# Reading a nanobody's interface with RraB

The target is the ribonuclease E inhibitor RraB from Rhodobacterales: MSWDYEFQKNVTAVTLKELRDSGDLATGAQVTLDLEFLPTDTADADACAKALRTFGYEVEIHEDGMIAASIGNVPLTLEGVWQQEERATKIALDRGYEPDGWGFWEP

The starting binder is a 125-residue nanobody: EVQLVESGGGLVQPGGSLRLSCAASGVTLGPRRQGWFRQAPGKGREFVATHYSTIYSDRTNYADSVKGRFTISRDNAGNSVYLQMNSLRAEDTAVYYCLFRVGPSYWSPREEDYWGQGTQVTVSS

Predicted starting complex, target first:
């Protein structure tokens, strides 16, 4: 089964537009991006966390099986967010996890 | 304000069944996760089951100790979540809590967890 990265990117593009339209984004803002991943029936939490940490993410495994991966200094642009989202999604899918969106922290 | 009320607990013999319900009010965004946790006397809270609502697919996850015996479900609007418990065992005795995690379906700069007050399940002959 191939993952629909184009759909995922489009959702991110729309989300960022909504954030800009609502006035929630500062121009040129850099944030800590939290990426969230949910287990499938083939999930390997230790392998996924180890792989994500190797690529520079701070990783938390939650009680309900969700994995959160965080990385700082991310521009809140489609290019900045998608670079992280695409890379982390590829890593997670190989270890049985599917993306469930993202959040961010600012100032 | 989001409020959660569990019901359906009670006393049942080993091998019996119960159906727990959790009704939510005040939910303004669709919940991303709806789940059940339990806590036996003198033990920590443990994960039982969850339903994930995503833009890609709905998914469920279960603790190994309940797989094949418990089934999580919800109504179409997501205001209620249920736990069907079959083939109950003495070790299932606990207070059961429902959890709603609420936030935008794809991005969540702020997620909020809401917990119910709990409903007692006792499995005893």

The site combines strand residues (E36, L38, P39 and the stretch from E98 to W105), a helical face running from F7 to L19, and loop residues such as W3, E63 and D64. Numbering is sequential along each chain, with no antibody scheme applied.

All structures and binding outcomes here are computed, not measured. Each design is compared with the reference, the best one so far, and every replacement is in the nanobody.

## 1. What does Y52→F + I55→L + R59→L + S108→P do?

Result: The combination is predicted to boost binding greatly and becomes the reference.

In CDR2, F52 keeps tyrosine's packing against target L38, P39 and D64, minus a backbone hydrogen bond. L55 still meets target V11, while L59 trades a salt bridge with target E98 for contact with L38. In CDR3, P108 gives up a backbone hydrogen bond to target W102 and rests on G103 and F104. Nonpolar packing may suit these surfaces, but no single replacement can take the credit.

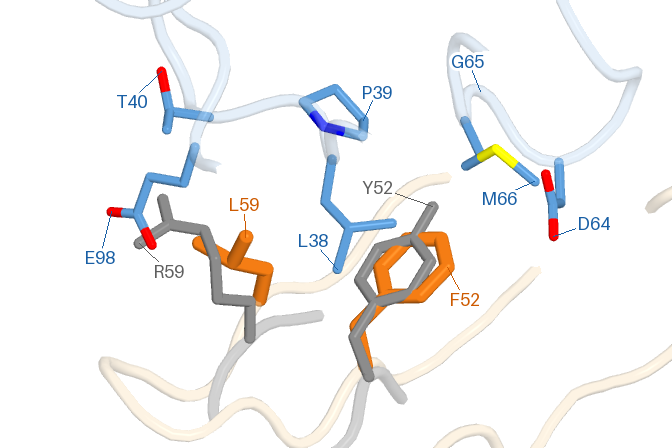
Y52→F and R59→L near target L38, P39, D64 and E98, with old side chains gray, new ones orange and target residues blue. These views use one predicted model apiece and draw its polar contacts as dashes; the text follows the consensus of the predictions, so the two can differ.

## 2. How does Y106→N + P109→D fare?

Result: The modelled interaction gets stronger, and this pair is carried forward.

N106 loses tyrosine's contacts with target V11 and G101 but hydrogen-bonds to both the backbone and side chain of W102. D109 lies against target W105, as proline did. The small amide may fit well here, though the two effects cannot be separated.

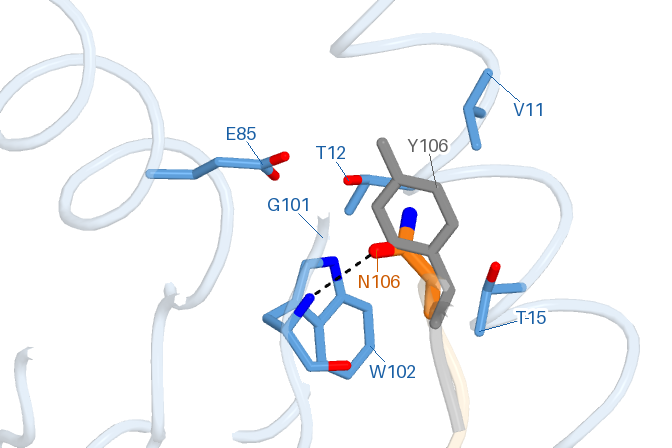
Y106→N beside target V11, T15, G101 and W102.

## 3. What happens with N106→Y + P108→R?

Result: Predicted binding is about the same, so the reference stays.

Y106 exchanges the hydrogen bonds to target W102 for a backbone bond with F104. R108 leaves target L19 and forms salt bridges with D34 and E36. Neighboring binder W107 loses its backbone bond to target W102, so gains and losses may cancel.

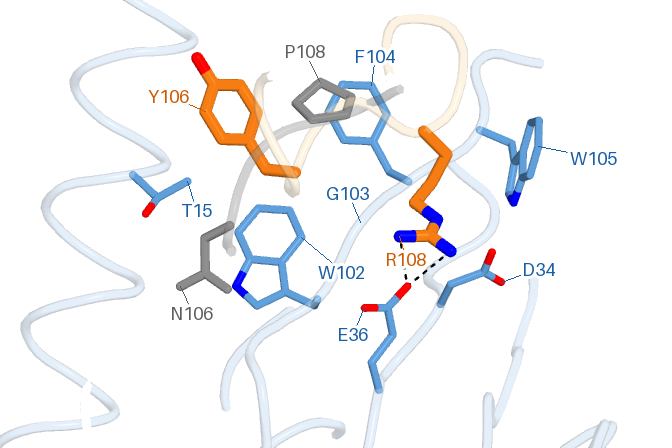
N106→Y and P108→R among target D34, E36, W102 and F104.

## 4. What is the effect of L59→Y?

Result: This replacement is expected to hurt badly.

Leucine in this CDR2 position touches target L38 and E98. Tyrosine gains a hydrogen bond to E98 but moves from L38 to T40, and binder L55 and Y56 each lose a contact with the target helix. The larger ring may unsettle the loop.

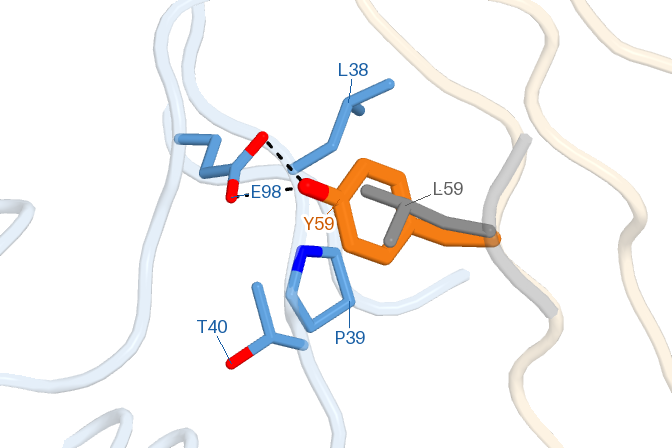
L59→Y near target L38, T40 and E98.

## 5. What does R33→G change?

Result: The modelled interaction gets much weaker.

R33, in CDR1, forms salt bridges with target E36 and D100, whereas glycine makes no lasting contact. A new bridge from binder R101 to target D64 does not make up the difference. The acidic pair probably needs a positive partner.

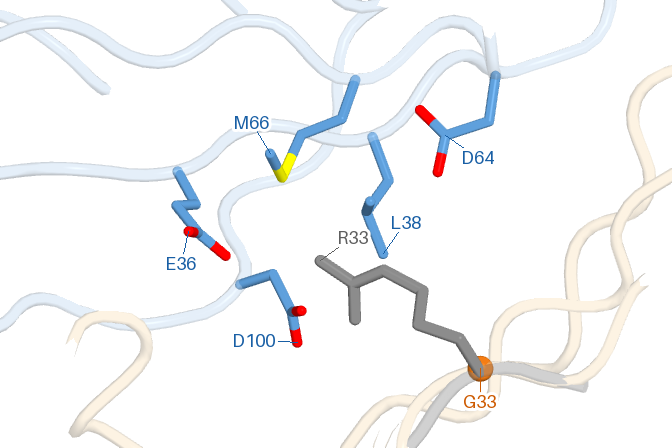
R33→G opposite target E36 and D100.

## 6. How does R32→Q + F52→Y + T54→D + S57→T compare?

Result: It underperforms severely in silico.

No reliable binding arrangement emerges, so the new contacts are unknown. In the reference, binder R32 pairs with target D100, F52 covers L38 and P39, T54 grazes D100, and S57 hydrogen-bonds to E98. Removing a positive charge and adding a negative one near D100 could be costly, but that is only an inference.

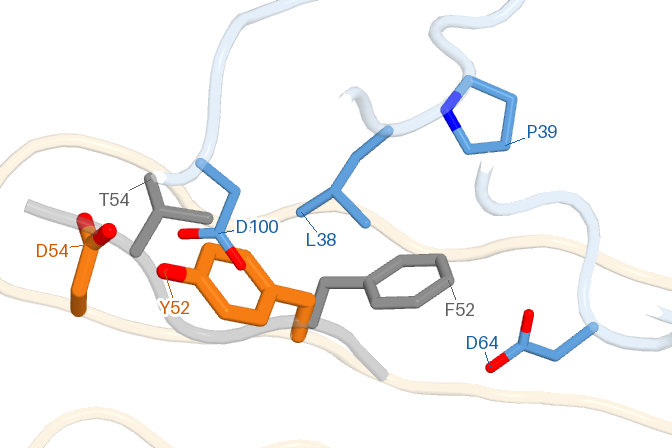
F52→Y and T54→D, overlaid on the earlier design's pose, near target L38, P39, D64 and D100.

## 7. What follows from Y56→G + W107→L?

Result: The pair is predicted to diminish binding sharply.

Y56, in CDR2, nestles among target W3, F7, Q8 and P99, and glycine loses all of that. In CDR3, L107 touches target T15 in place of tryptophan's contacts with L19 and W102. The nanobody also shifts position. Both rings may act as anchors, though they are removed together here.

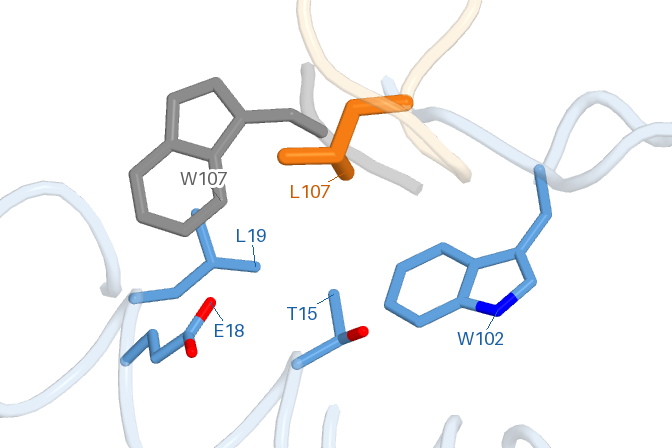
W107→L beside target T15, L19 and W102.

## 8. What does L59→R do?

Result: Restoring the original arginine makes the modelled interaction far weaker.

R59 regains its salt bridge with target E98 but, like tyrosine, lies against T40 instead of L38. Both replacements add a polar bond and fare poorly, suggesting that compact packing on L38 matters more. This also supports a role for L59 in the first design's gain.

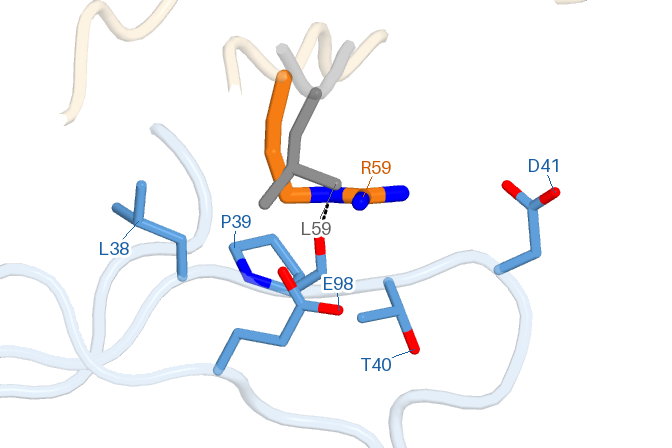
L59→R near target L38, T40 and E98.

## 9. How does S105→Y fare?

Result: Binding is predicted to be essentially unchanged, and the replacement is not kept.

This CDR3 serine only brushes the target. Tyrosine packs against target V11, D100 and G101 and hydrogen-bonds to the G101 backbone, while binder Y56 loses touch with target Q8. There seems to be room for a ring, but no net reward.

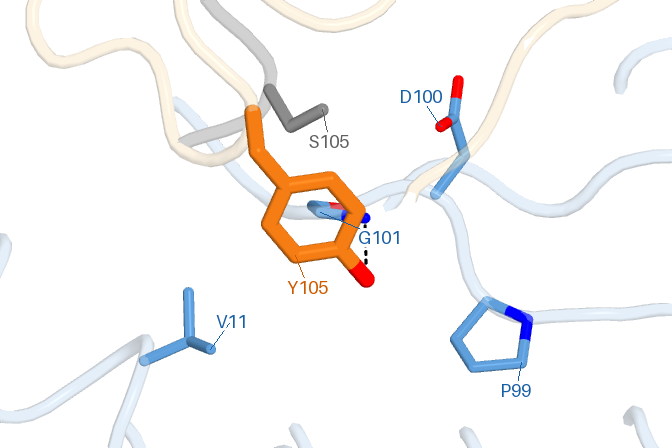
S105→Y alongside target V11, D100 and G101.

## 10. What is the effect of T54→G?

Result: It outperforms the reference in silico and takes its place.

Threonine and glycine both merely skim target L38 and D100, so the changes lie elsewhere. Binder L55 moves from target V11 to D100, gaining a backbone hydrogen bond, and binder T50 reaches target D64, although N106 loses contacts with target W102. Glycine's flexibility may let CDR2 settle more comfortably.

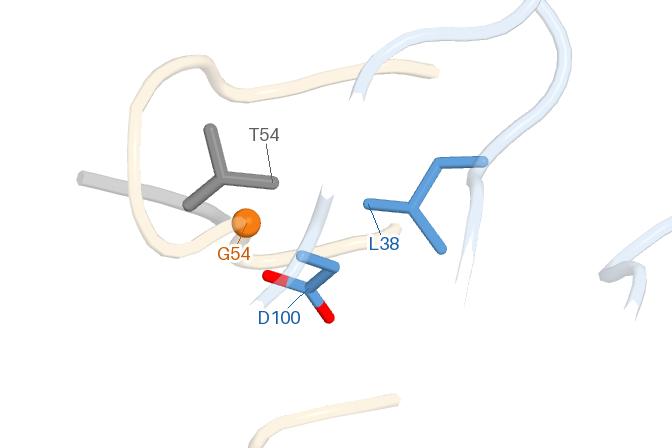
T54→G near target L38 and D100.

## 11. What happens with F52→L + W107→Y?

Result: Together they are expected to hurt considerably.

L52 keeps target L38 and P39 but no longer reaches D64. Y107 touches target L19 and F104, just as tryptophan did. Binder S57 and L59 each lose a contact with target E98. Smaller side chains may fill these surfaces less well, but the contacts do not clearly explain so large a drop.

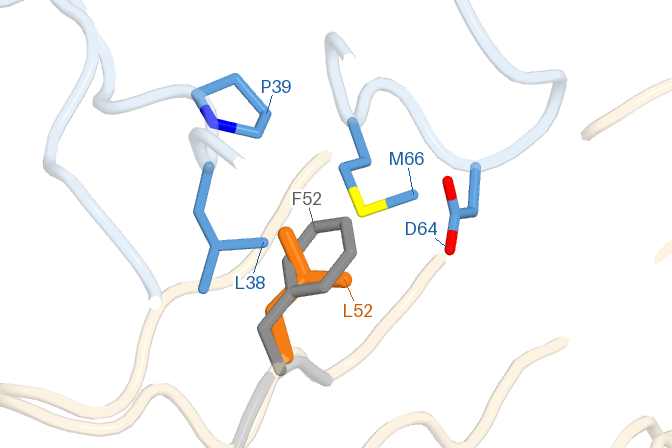
F52→L against target L38, P39 and D64.

## 12. How does G54→I + S57→Y compare?

Result: Predicted binding falls steeply.

The complex cannot be placed with confidence. In the reference, G54 sits by target L38 and D100, and S57 hydrogen-bonds to E98 through both backbone and side chain. Two bulky residues could crowd this part of CDR2, and either might be responsible.

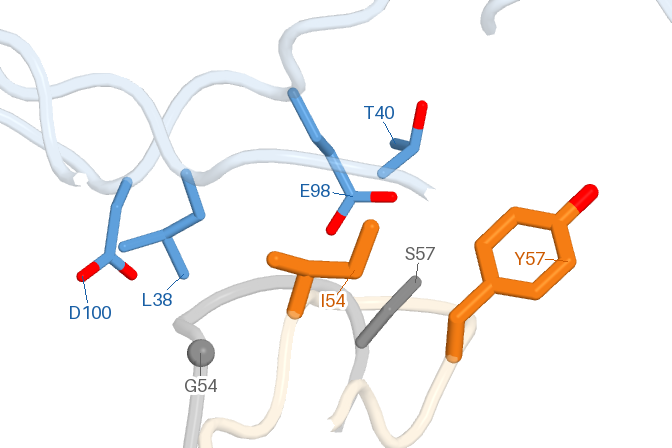
G54→I and S57→Y, overlaid on the earlier design's pose, near target L38, E98 and D100.

## 13. What does F52→M + Y56→N change?

Result: This design does far worse than the reference in silico.

Its binding position is uncertain. It removes the CDR2 rings that cover target L38, P39 and D64 on one side and W3, F7, Q8 and P99 on the other. Flexible methionine and small, polar asparagine probably cannot supply the same broad packing.

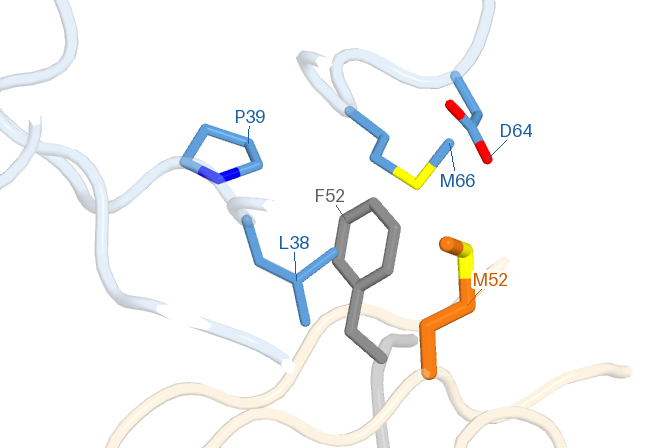
F52→M near target L38, P39 and D64.

## 14. What follows from R33→G + S57→F + L59→Y + W107→F?

Result: The set is predicted to diminish binding heavily.

No trustworthy arrangement is found. In the reference, these positions contact target E36, D100, E98, L38, L19 and F104. R33→G and L59→Y were each very costly alone on an earlier reference, so little can be concluded about either phenylalanine.

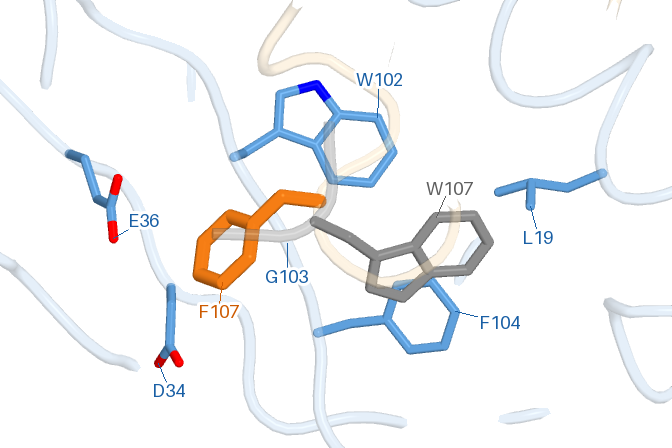
W107→F near target L19, W102 and F104.

## 15. What does W107→L do alone?

Result: The modelled interaction gets weaker.

Tryptophan packs against target L19 and F104, while leucine makes only glancing contact with them and their neighbors. Being hydrophobic is apparently not enough, and size seems to count. The loss is milder than in design 7, hinting that Y56→G contributed there, although the references differ.

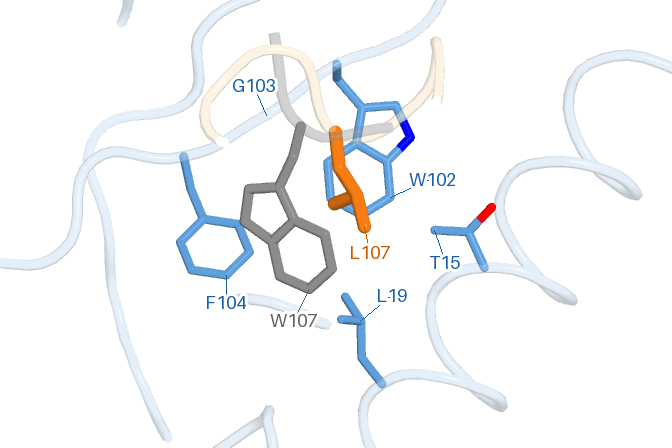
W107→L among target T15, L19, W102 and F104.

## 16. How does P31→I fare?

Result: It performs about as well as the reference in silico and is not adopted.

Neither side chain at this CDR1 position holds a steady contact with the target, which probably explains the tolerance. Binder D109 loses its contact with target W105 at no evident cost.

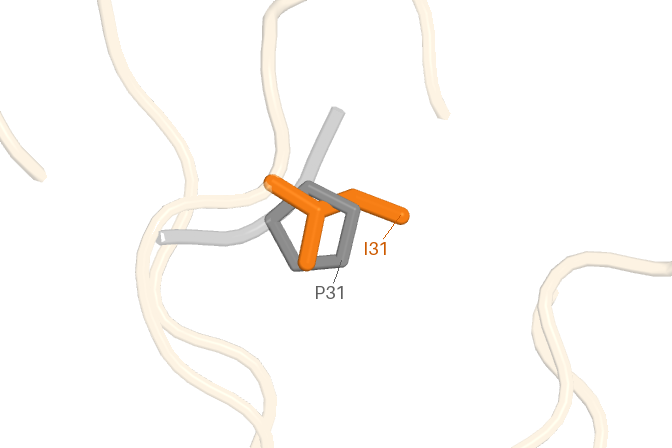
P31→I, with no target residue close enough to be drawn.

## 17. What is the effect of Y56→W?

Result: The larger ring is expected to hurt.

Tryptophan keeps contact with target W3, F7, Q8 and P99 and adds a hydrogen bond to the P99 backbone. However, binder S57 loses its backbone bond to target E98. The extra bulk may nudge the neighboring residue out of place.

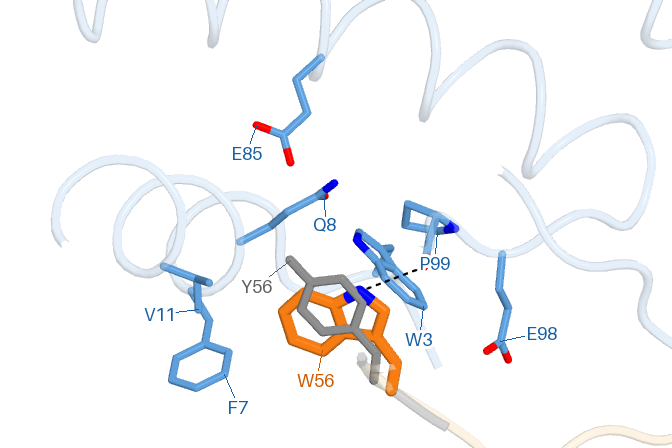
Y56→W among target W3, F7, Q8 and P99.

## What this target wants

The best design overall is design 10, which carries Y52→F + T54→G + I55→L + R59→L + Y106→N + S108→P + P109→D. Its interface is confidently modelled, and it is predicted to bind far more strongly than the start.

Its sequence is: EVQLVESGGGLVQPGGSLRLSCAASGVTLGPRRQGWFRQAPGKGREFVATHFSGLYSDLTNYADSVKGRFTISRDNAGNSVYLQMNSLRAEDTAVYYCLFRVGPSNWPDREEDYWGQGTQVTVSS

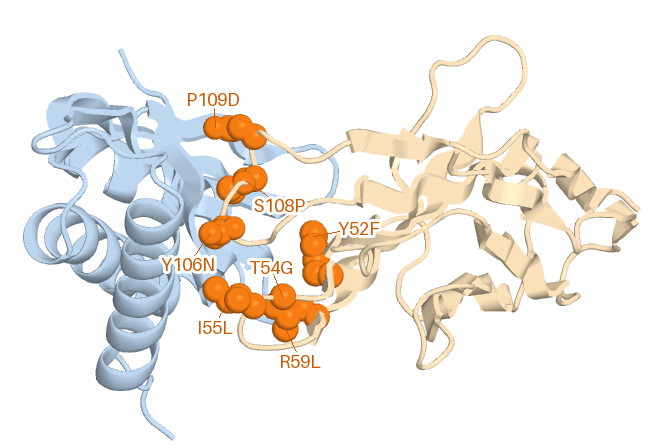
The final complex, with the target pale blue, the binder pale orange and side chains that differ from the start as orange spheres.

In CDR1, the predictions favor positive charge facing target E36 and D100. The evidence is clearest for binder R33, since R32 was never changed alone.

In CDR2, they favor tyrosine at 56 against target W3, F7 and P99, compact leucine at 59 against L38, and glycine at 54. The best design also has F52 over target L38 and P39, and S57 bonded to E98, though neither was tested separately. Framework residues F37, F47 and N61 add contacts around target E63 and D64.

In CDR3, the predictions favor a large aromatic side chain, W107, against target L19 and F104. Binder positions 31 and 105 appear more forgiving.

The changes to avoid are removing R33, shrinking W107, enlarging Y56, and giving up packing on target L38 for a polar bond to E98. On this surface, an extra hydrogen bond or salt bridge does not by itself improve predicted binding.